The target is a PepSY domain-containing protein from Alphaproteobacteria, and the sequence here may be just one domain of it.

Target sequence: MRTLFAAAVVAALTLTAAPQAFASGVTLTPETEAAIRTKLTAEGYDVSKIKTEDGLYEAYVRTKDGKKQELFLDQTLTVVRTKTQN

The site combines a helical surface (E31, T32, A34, A35, T38, K39, T41, A42 and E43) with a short stretch of loop (Q75, T76 and L77). The binder is a 118-residue nanobody, numbered sequentially along its chain instead of by an antibody scheme.

Starting nanobody: EVQLVESGGGLVQPGGSLRLSCTASGMIFRIILMGWYRQAPGNQRELAATILGGGTRLYADSVKGRFTISRDKNTVYLQMNSLKPEDTAVYYCHLIARDRSGKPGDYWGQGTQVTVSS

Modelled complex:
Amino acid sequence: MRTLFAAAVVAALTLTAAPQAFASGVTLTPETEAAIRTKLTAEGYDVSKIKTEDGLYEAYVRTKDGKKQELFLDQTLTVVRTKTQN
Amino acid sequence: EVQLVESGGGLVQPGGSLRLSCTASGMIFRIILMGWYRQAPGNQRELAATILGGGTRLYADSVKGRFTISRDKNTVYLQMNSLKPEDTAVYYCHLIARDRSGKPGDYWGQGTQVTVSS
Repeated sequence: MRTLFAAAVVAALTLTAAPQAFASGVTLTPETEAAIRTKLTAEGYDVSKIKTEDGLYEAYVRTKDGKKQELFLDQTLTVVRTKTQN
Repeated sequence: EVQLVESGGGLVQPGGSLRLSCTASGMIFRIILMGWYRQAPGNQRELAATILGGGTRLYADSVKGRFTISRDKNTVYLQMNSLKPEDTAVYYCHLIARDRSGKPGDYWGQGTQVTVSS
């Protein structure tokens, strides 16, 4: 009687590439911060803070009717996700 | 009072090229960004390319390497090479700028049709 198996060869030698230091997504500079702030202000938002999160720009805003939102923008300054807090 | 005048659209065959231009006029003190959005029938308007006031160029992934944006004063250009049928859309000039009092504005052109078809 022989066990037919079997090693899974997954010695976790999945050839993981070298440690990956990603500059993931976007870079916040004075120029891009000014562009995002001005664009959103022109669209009627009151912008308090801009940072980066998970490869996106994240803008903390208040709408004209006072609602707080977090807007996530991609590298083209397009809002791809909105998160409402009130 | 701010006006954007686009030109350069038309019909081309796949693999062809077009050059769009857009000139901004009116009470503009500082351009923050200027660029192009596009909208195909049945789709949402999406950014194709924009150039920031400091010269940084941003492109949608779908056009990167084929489109080149540039600006000279109040005129923005979009050189579109290696055009594909998927690039068929109305292209809208877009401007974010401040007036002399620092008030920001968001402005759009009327659009120019680009059609890529054999």

All structures and binding outcomes below are computed; none is measured. Each trial mutates the best design so far, which I call the reference, and is compared with it.

## Trial 1: D106E

Binder D106, in CDR3, sits close to target E43, so one negative charge faces another. The D106E variant is predicted to bind much better, and it becomes the reference.

The like charges remain close, but E106 now also rests against E43. Glutamate is one methylene longer than aspartate, and that extra reach may let it make contact while angling its carboxylate more comfortably.

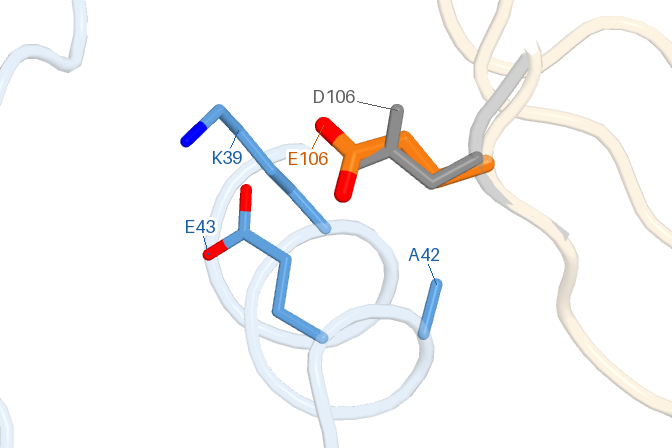
D106E near target K39, A42 and E43, with the old side chain in gray, the new one in orange and target residues in blue. The close-ups each come from a single predicted structure, whose polar contacts are dashed; the text counts only contacts that most of the models share.

## Trial 2: P104V

Binder P104, also in CDR3, lies against target T41 and A42. Predicted affinity for the P104V variant drops sharply, so proline stays.

The variant cannot be placed reliably on the target, which leaves no new contacts to read. Valine is nonpolar and about the same size, so a compact greasy group is apparently not enough. Proline's ring also restrains the backbone, and that may hold the loop in shape against the helix.

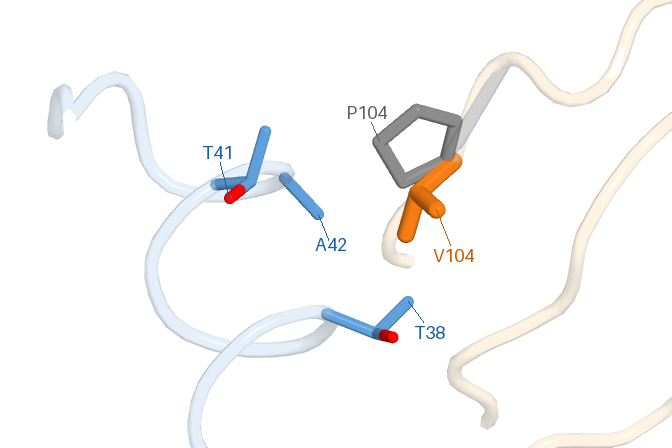
P104V laid onto the reference pose, with target T38, T41 and A42.

## Trial 3: P104D

Here aspartate replaces the same binder proline, beside target T41 and A42. For modelled binding, P104D is very harmful, and the reference is unchanged.

Again no dependable pose emerges. Putting a carboxylate against threonine and alanine could carry a desolvation cost, but the simpler inference is the one shared with valine: both remove the ring.

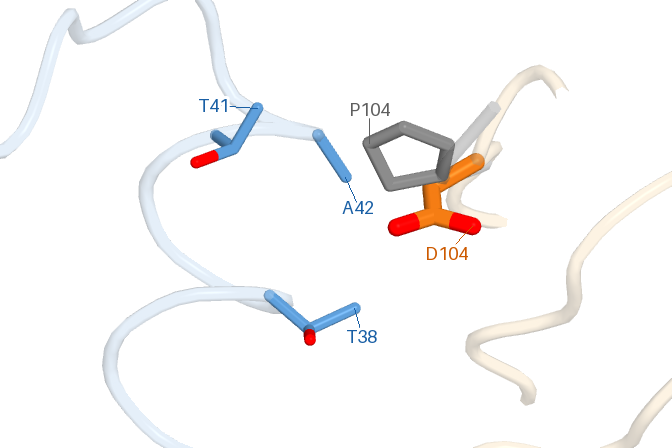
P104D with target T38, T41 and A42.

## Trial 4: G53D/R98K

Binder G53, in CDR2, only grazes target E31, while binder R98, in CDR3, both leans on target T38 and hydrogen bonds to it. When you put G53D/R98K into the binder, predicted affinity rises. Both mutations join D106E in the reference.

D53 still just grazes E31, and K98 keeps the packing against T38 but loses the hydrogen bond. The contacts don't explain the gain, and neither mutation can be credited alone. We do learn that this hydrogen bond is dispensable, at least with D53 present.

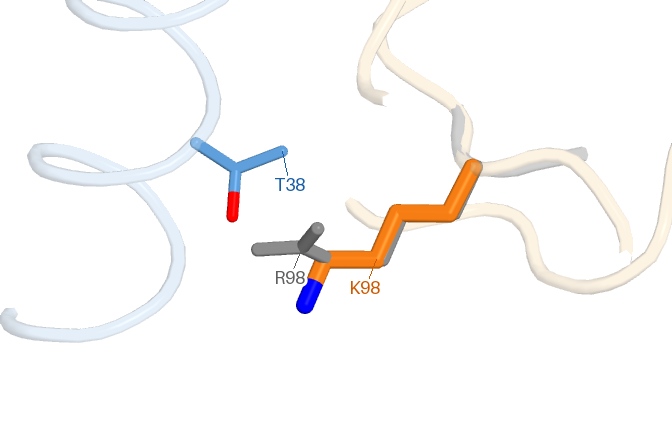
R98K beside target T38.

## Trial 5: L52F/G105D

Binder L52, in CDR2, nestles against target E31, T32 and A35, and binder G105, in CDR3, has only a glancing contact with A42. The computed effect of L52F/G105D is a large loss of binding, and neither mutation is kept.

The model finds no trustworthy binding arrangement. Phenylalanine may be too bulky for leucine's place on the helix, or aspartate may disturb the backbone next to P104 while adding charge beside E106. The pair doesn't let us separate these possibilities.

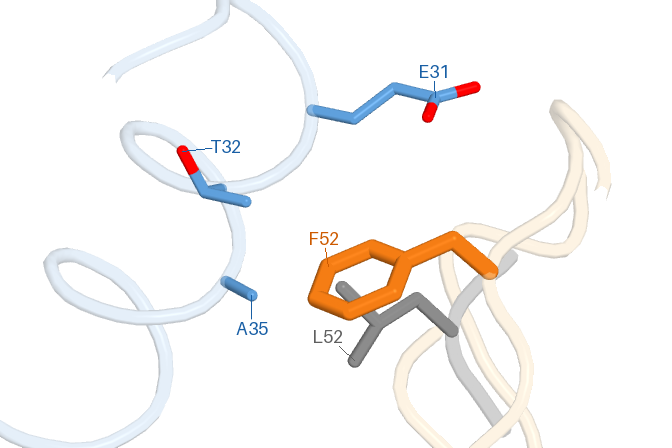
L52F with target E31, T32 and A35.

## Trial 6: L33Y

Binder L33, in CDR1, brushes lightly against target A35 and L77. Predicted affinity for the L33Y variant goes down steeply, so leucine remains.

Y33 actually makes fuller contact, pressing against A35 and L77 and reaching K39. More contact is not automatically a better fit. A large, rigid ring between the target's helix and loop may crowd the interface or bury its hydroxyl unfavorably.

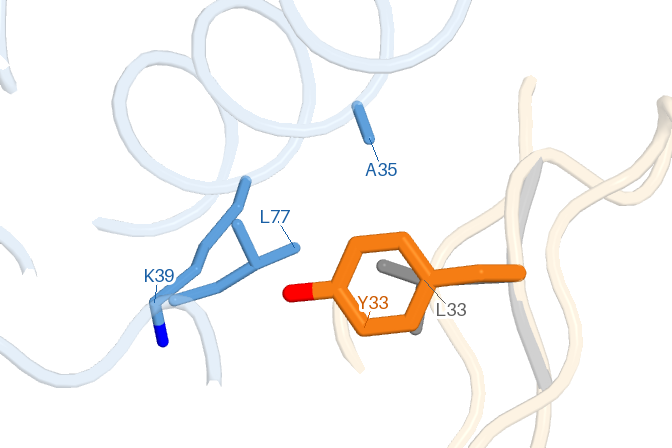
L33Y among target A35, K39 and L77.

## Trial 7: Y59S

Binder Y59, in CDR2, hydrogen bonds through the backbone to target Q75. For predicted binding, Y59S is inconsequential, and the reference keeps its tyrosine.

S59 makes the same bond. Main-chain atoms are still there when you swap the side chain, which probably explains why such a large change in size has so little effect.

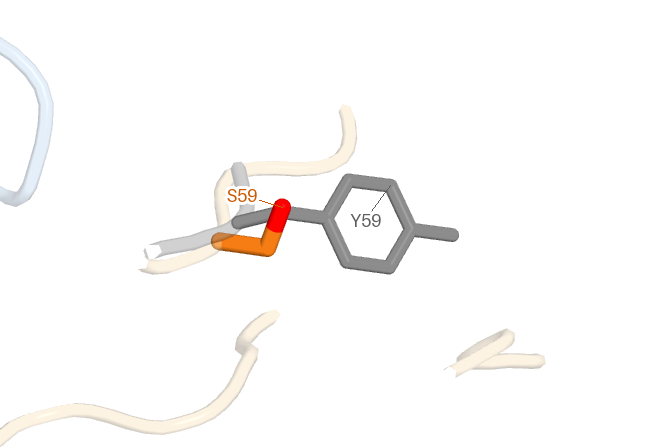
Y59S, with no target residue close enough to be drawn.

## Trial 8: L33G

This mutation removes the side chain of binder L33, which lightly touches target A35 and L77. When you put L33G into the binder, modelled affinity falls a long way, and the reference stands.

G33 has no consistent contact with the target, and the binder shifts its pose. Taken with L33Y, this suggests that leucine fills a space of about its own size, perhaps supporting neighboring binder residues too. A residue can matter even when its direct contacts look faint.

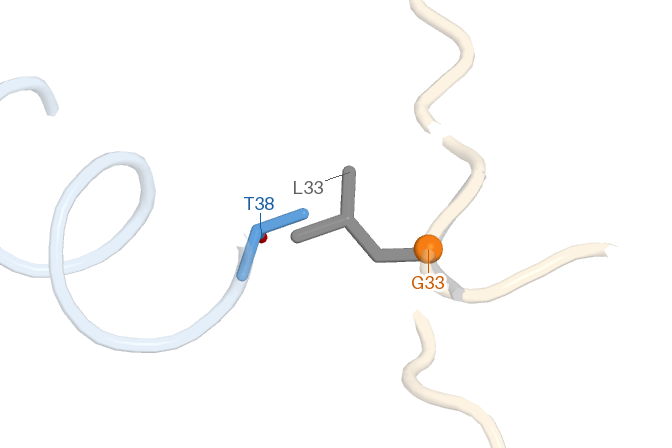
L33G, with the reference binder laid onto the new pose and target T38 drawn.

## Trial 9: G55L/I96M

Binder G55, in CDR2, makes a backbone hydrogen bond to target E31, and binder I96, in CDR3, sits against T38 and K39. What G55L/I96M does to predicted binding is weaken it greatly. Both mutations are dropped.

The variant's position on the target is uncertain. Glycine allows backbone angles that leucine finds costly, so the turn around E31 may suffer. Methionine, meanwhile, trades isoleucine's compact branched shape for a flexible chain. Either change, or both, could be responsible.

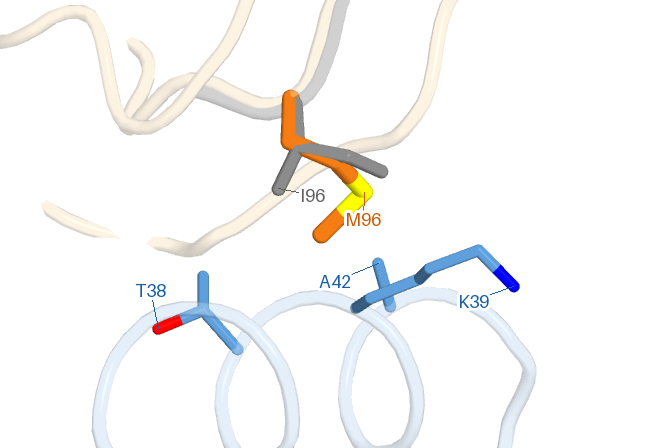
I96M laid onto the reference pose, with target T38, K39 and A42.

## Trial 10: L58M/E106A

Binder L58, in CDR2, contacts target L77, while binder E106 rests against the like-charged E43. Predicted affinity for the L58M/E106A variant is far lower, so the reference keeps both residues.

M58 touches T76 as well as L77, and A106 leaves E43 and merely skims A42. Elsewhere, the backbone hydrogen bonds from binder G55 and T56 to E31 disappear, as does the one from Y59 to Q75. This suggests that the damage spreads across the interface, though it can't be assigned to one mutation. Removing the like-charge pairing is evidently no guarantee of a gain.

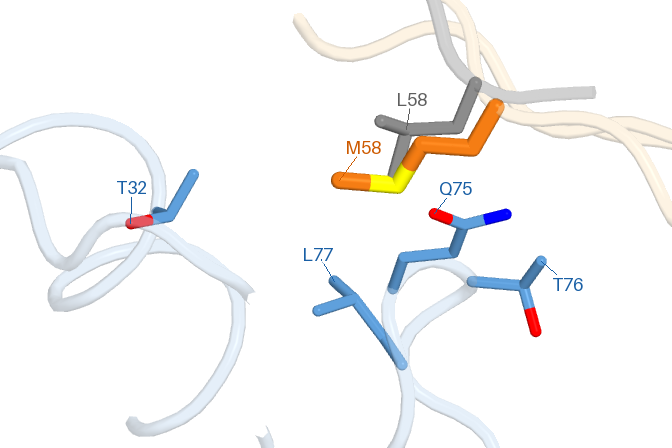
L58M with target T32, Q75, T76 and L77.

## Trial 11: L52N

This time binder L52, which lies against target E31, T32 and A35, changes on its own. For computed binding, L52N is strongly detrimental, and it is not carried forward.

No reliable complex is predicted. Asparagine is fairly close to leucine in size and branching, but ends in a polar amide. That suggests this patch of helix needs a nonpolar partner, and the loss with L52F/G105D would fit a need for the right size as well.

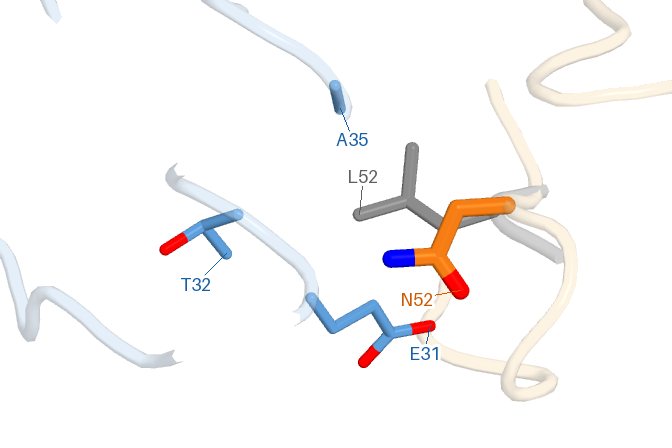
L52N laid onto the reference pose, with target E31, T32 and A35.

## Trial 12: G55R/L58T

Both positions are in the binder's CDR2, where G55 hydrogen bonds through its backbone to target E31 and L58 meets target L77. When you put G55R/L58T into the binder, expected affinity drops heavily, and the reference holds.

The model cannot settle on a pose. You might expect arginine to pair with E31, but like leucine at this position it may strain a turn suited to glycine. Threonine is also shorter and more polar than L58, so the cause remains ambiguous.

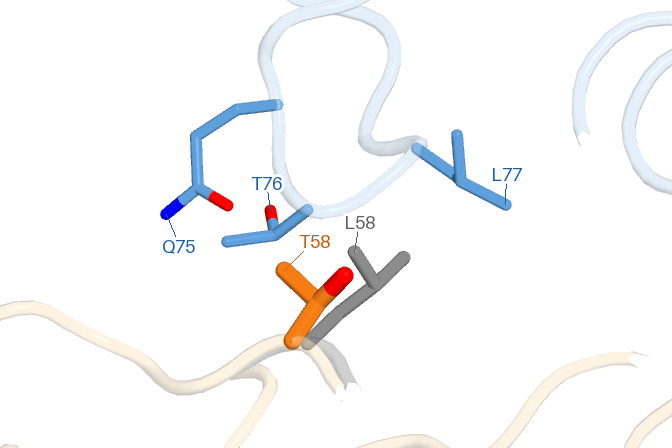
L58T laid onto the reference pose, with target Q75, T76 and L77.

## Trial 13: L52P/P104G

Binder L52 covers target E31, T32 and A35 at one end of the helical surface, and binder P104 meets T41 and A42 at the other. The L52P/P104G variant is predicted to bind much more weakly, and it is set aside.

There is no credible pose to inspect. Proline probably constrains CDR2 where it needs leucine's reach, while glycine loosens CDR3 and removes the ring. Both positions have already proved sensitive to single mutations, so either could account for the loss.

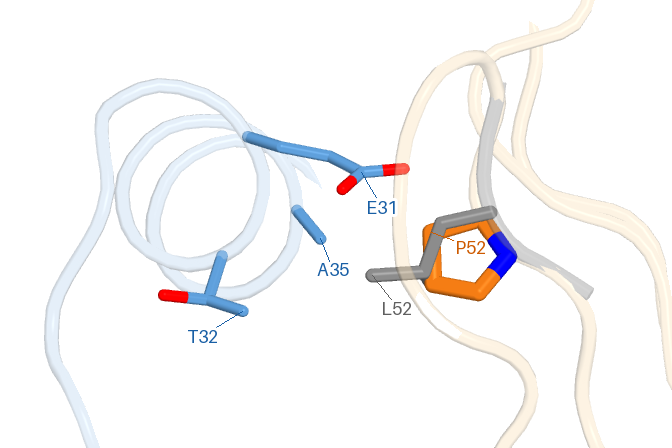
L52P laid onto the reference pose, with target E31, T32 and A35.

## Trial 14: I96Y

Binder I96 sits against target T38 and K39, midway along the helical surface. Predicted affinity for the I96Y variant goes down by a wide margin, so isoleucine is retained.

The variant has no well-defined placement. Tyrosine is probably too large for a spot where the helix comes this close. A preference for a compact, branched side chain would also fit G55L/I96M, although only this trial isolates position 96.

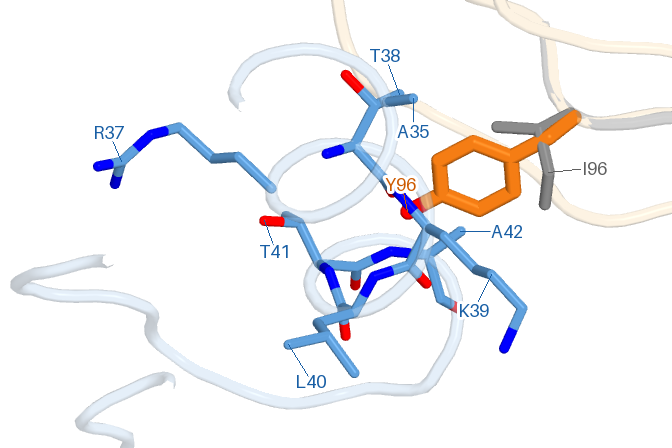
I96Y laid onto the reference pose, with target A35 and the stretch from R37 to A42.

## Trial 15: P104V

Valine again replaces binder P104 against target T41 and A42, now in a reference that includes G53D/R98K. For predicted binding, P104V is highly damaging here too, and proline stays.

Once more the pose is unresolved. Seeing the same result in both backgrounds strengthens the inference that proline's ring and backbone restraint matter.

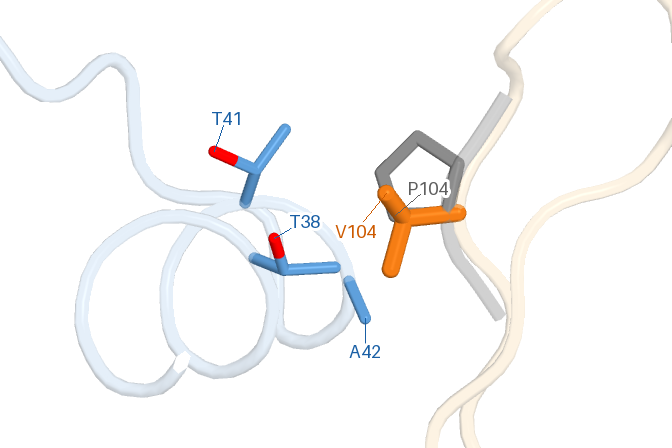
P104V laid onto the updated reference pose, with target T38, T41 and A42.

## Trial 16: L58V

Binder L58, which lies against target L77, is shortened by one carbon. When you put L58V into the binder, modelled affinity falls substantially, and the reference is unchanged.

V58 contacts T76 but no longer L77. Valine is still hydrophobic, so reach and shape are the likely issues. Threonine is similarly short, whereas methionine does reach L77 and loses in a variant that also carries E106A.

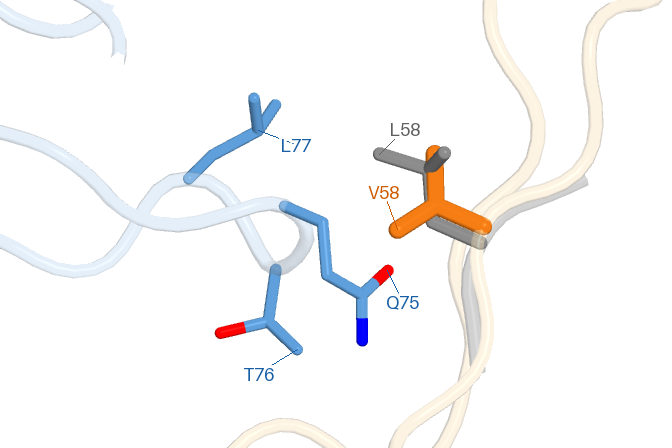
L58V with target Q75, T76 and L77.

## The resulting design

The best design overall is G53D/R98K/D106E, the reference since trial 4. It is predicted to bind far better than the starting nanobody, and its interface is modelled with confidence.

Final nanobody: EVQLVESGGGLVQPGGSLRLSCTASGMIFRIILMGWYRQAPGNQRELAATILDGGTRLYADSVKGRFTISRDKNTVYLQMNSLKPEDTAVYYCHLIAKDRSGKPGEYWGQGTQVTVSS

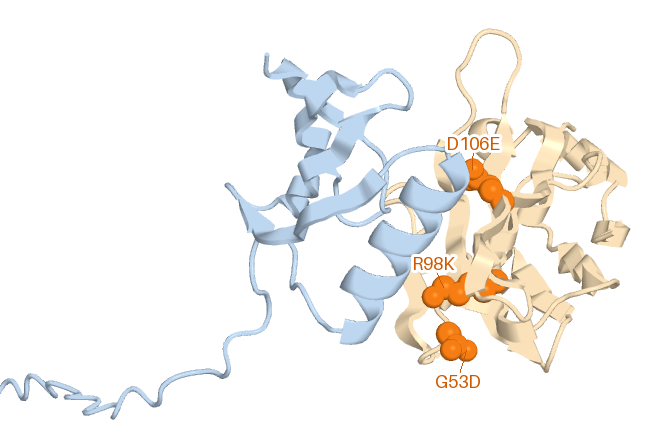
The final complex, with the target in pale blue, the binder in pale orange and the side chains that differ from the start as orange spheres.

## What this target wants

The predictions favor closely fitted nonpolar side chains along the target helix: binder L52 against E31, T32 and A35, I96 against T38 and K39, and P104 against T41 and A42. Medium-sized leucines are also favored at binder 33, between helix and loop, and at 58, reaching L77. Binder I32 (on A35 and T38) and L47 (on T76) add packing but are untested.

On the polar side, binder G54, G55 and T56 hydrogen bond to target E31. Keeping that turn looks prudent, though G55 is only ever changed in pairs. Position 59 binds Q75 through the backbone and accepts serine or tyrosine. The predictions prefer glutamate to aspartate at 106, despite the neighboring target E43, and favor D53 and K98 as a pair.

They argue against tyrosine at 33 or 96, shrinking 33 or 58, a polar side chain at 52, and replacing proline 104.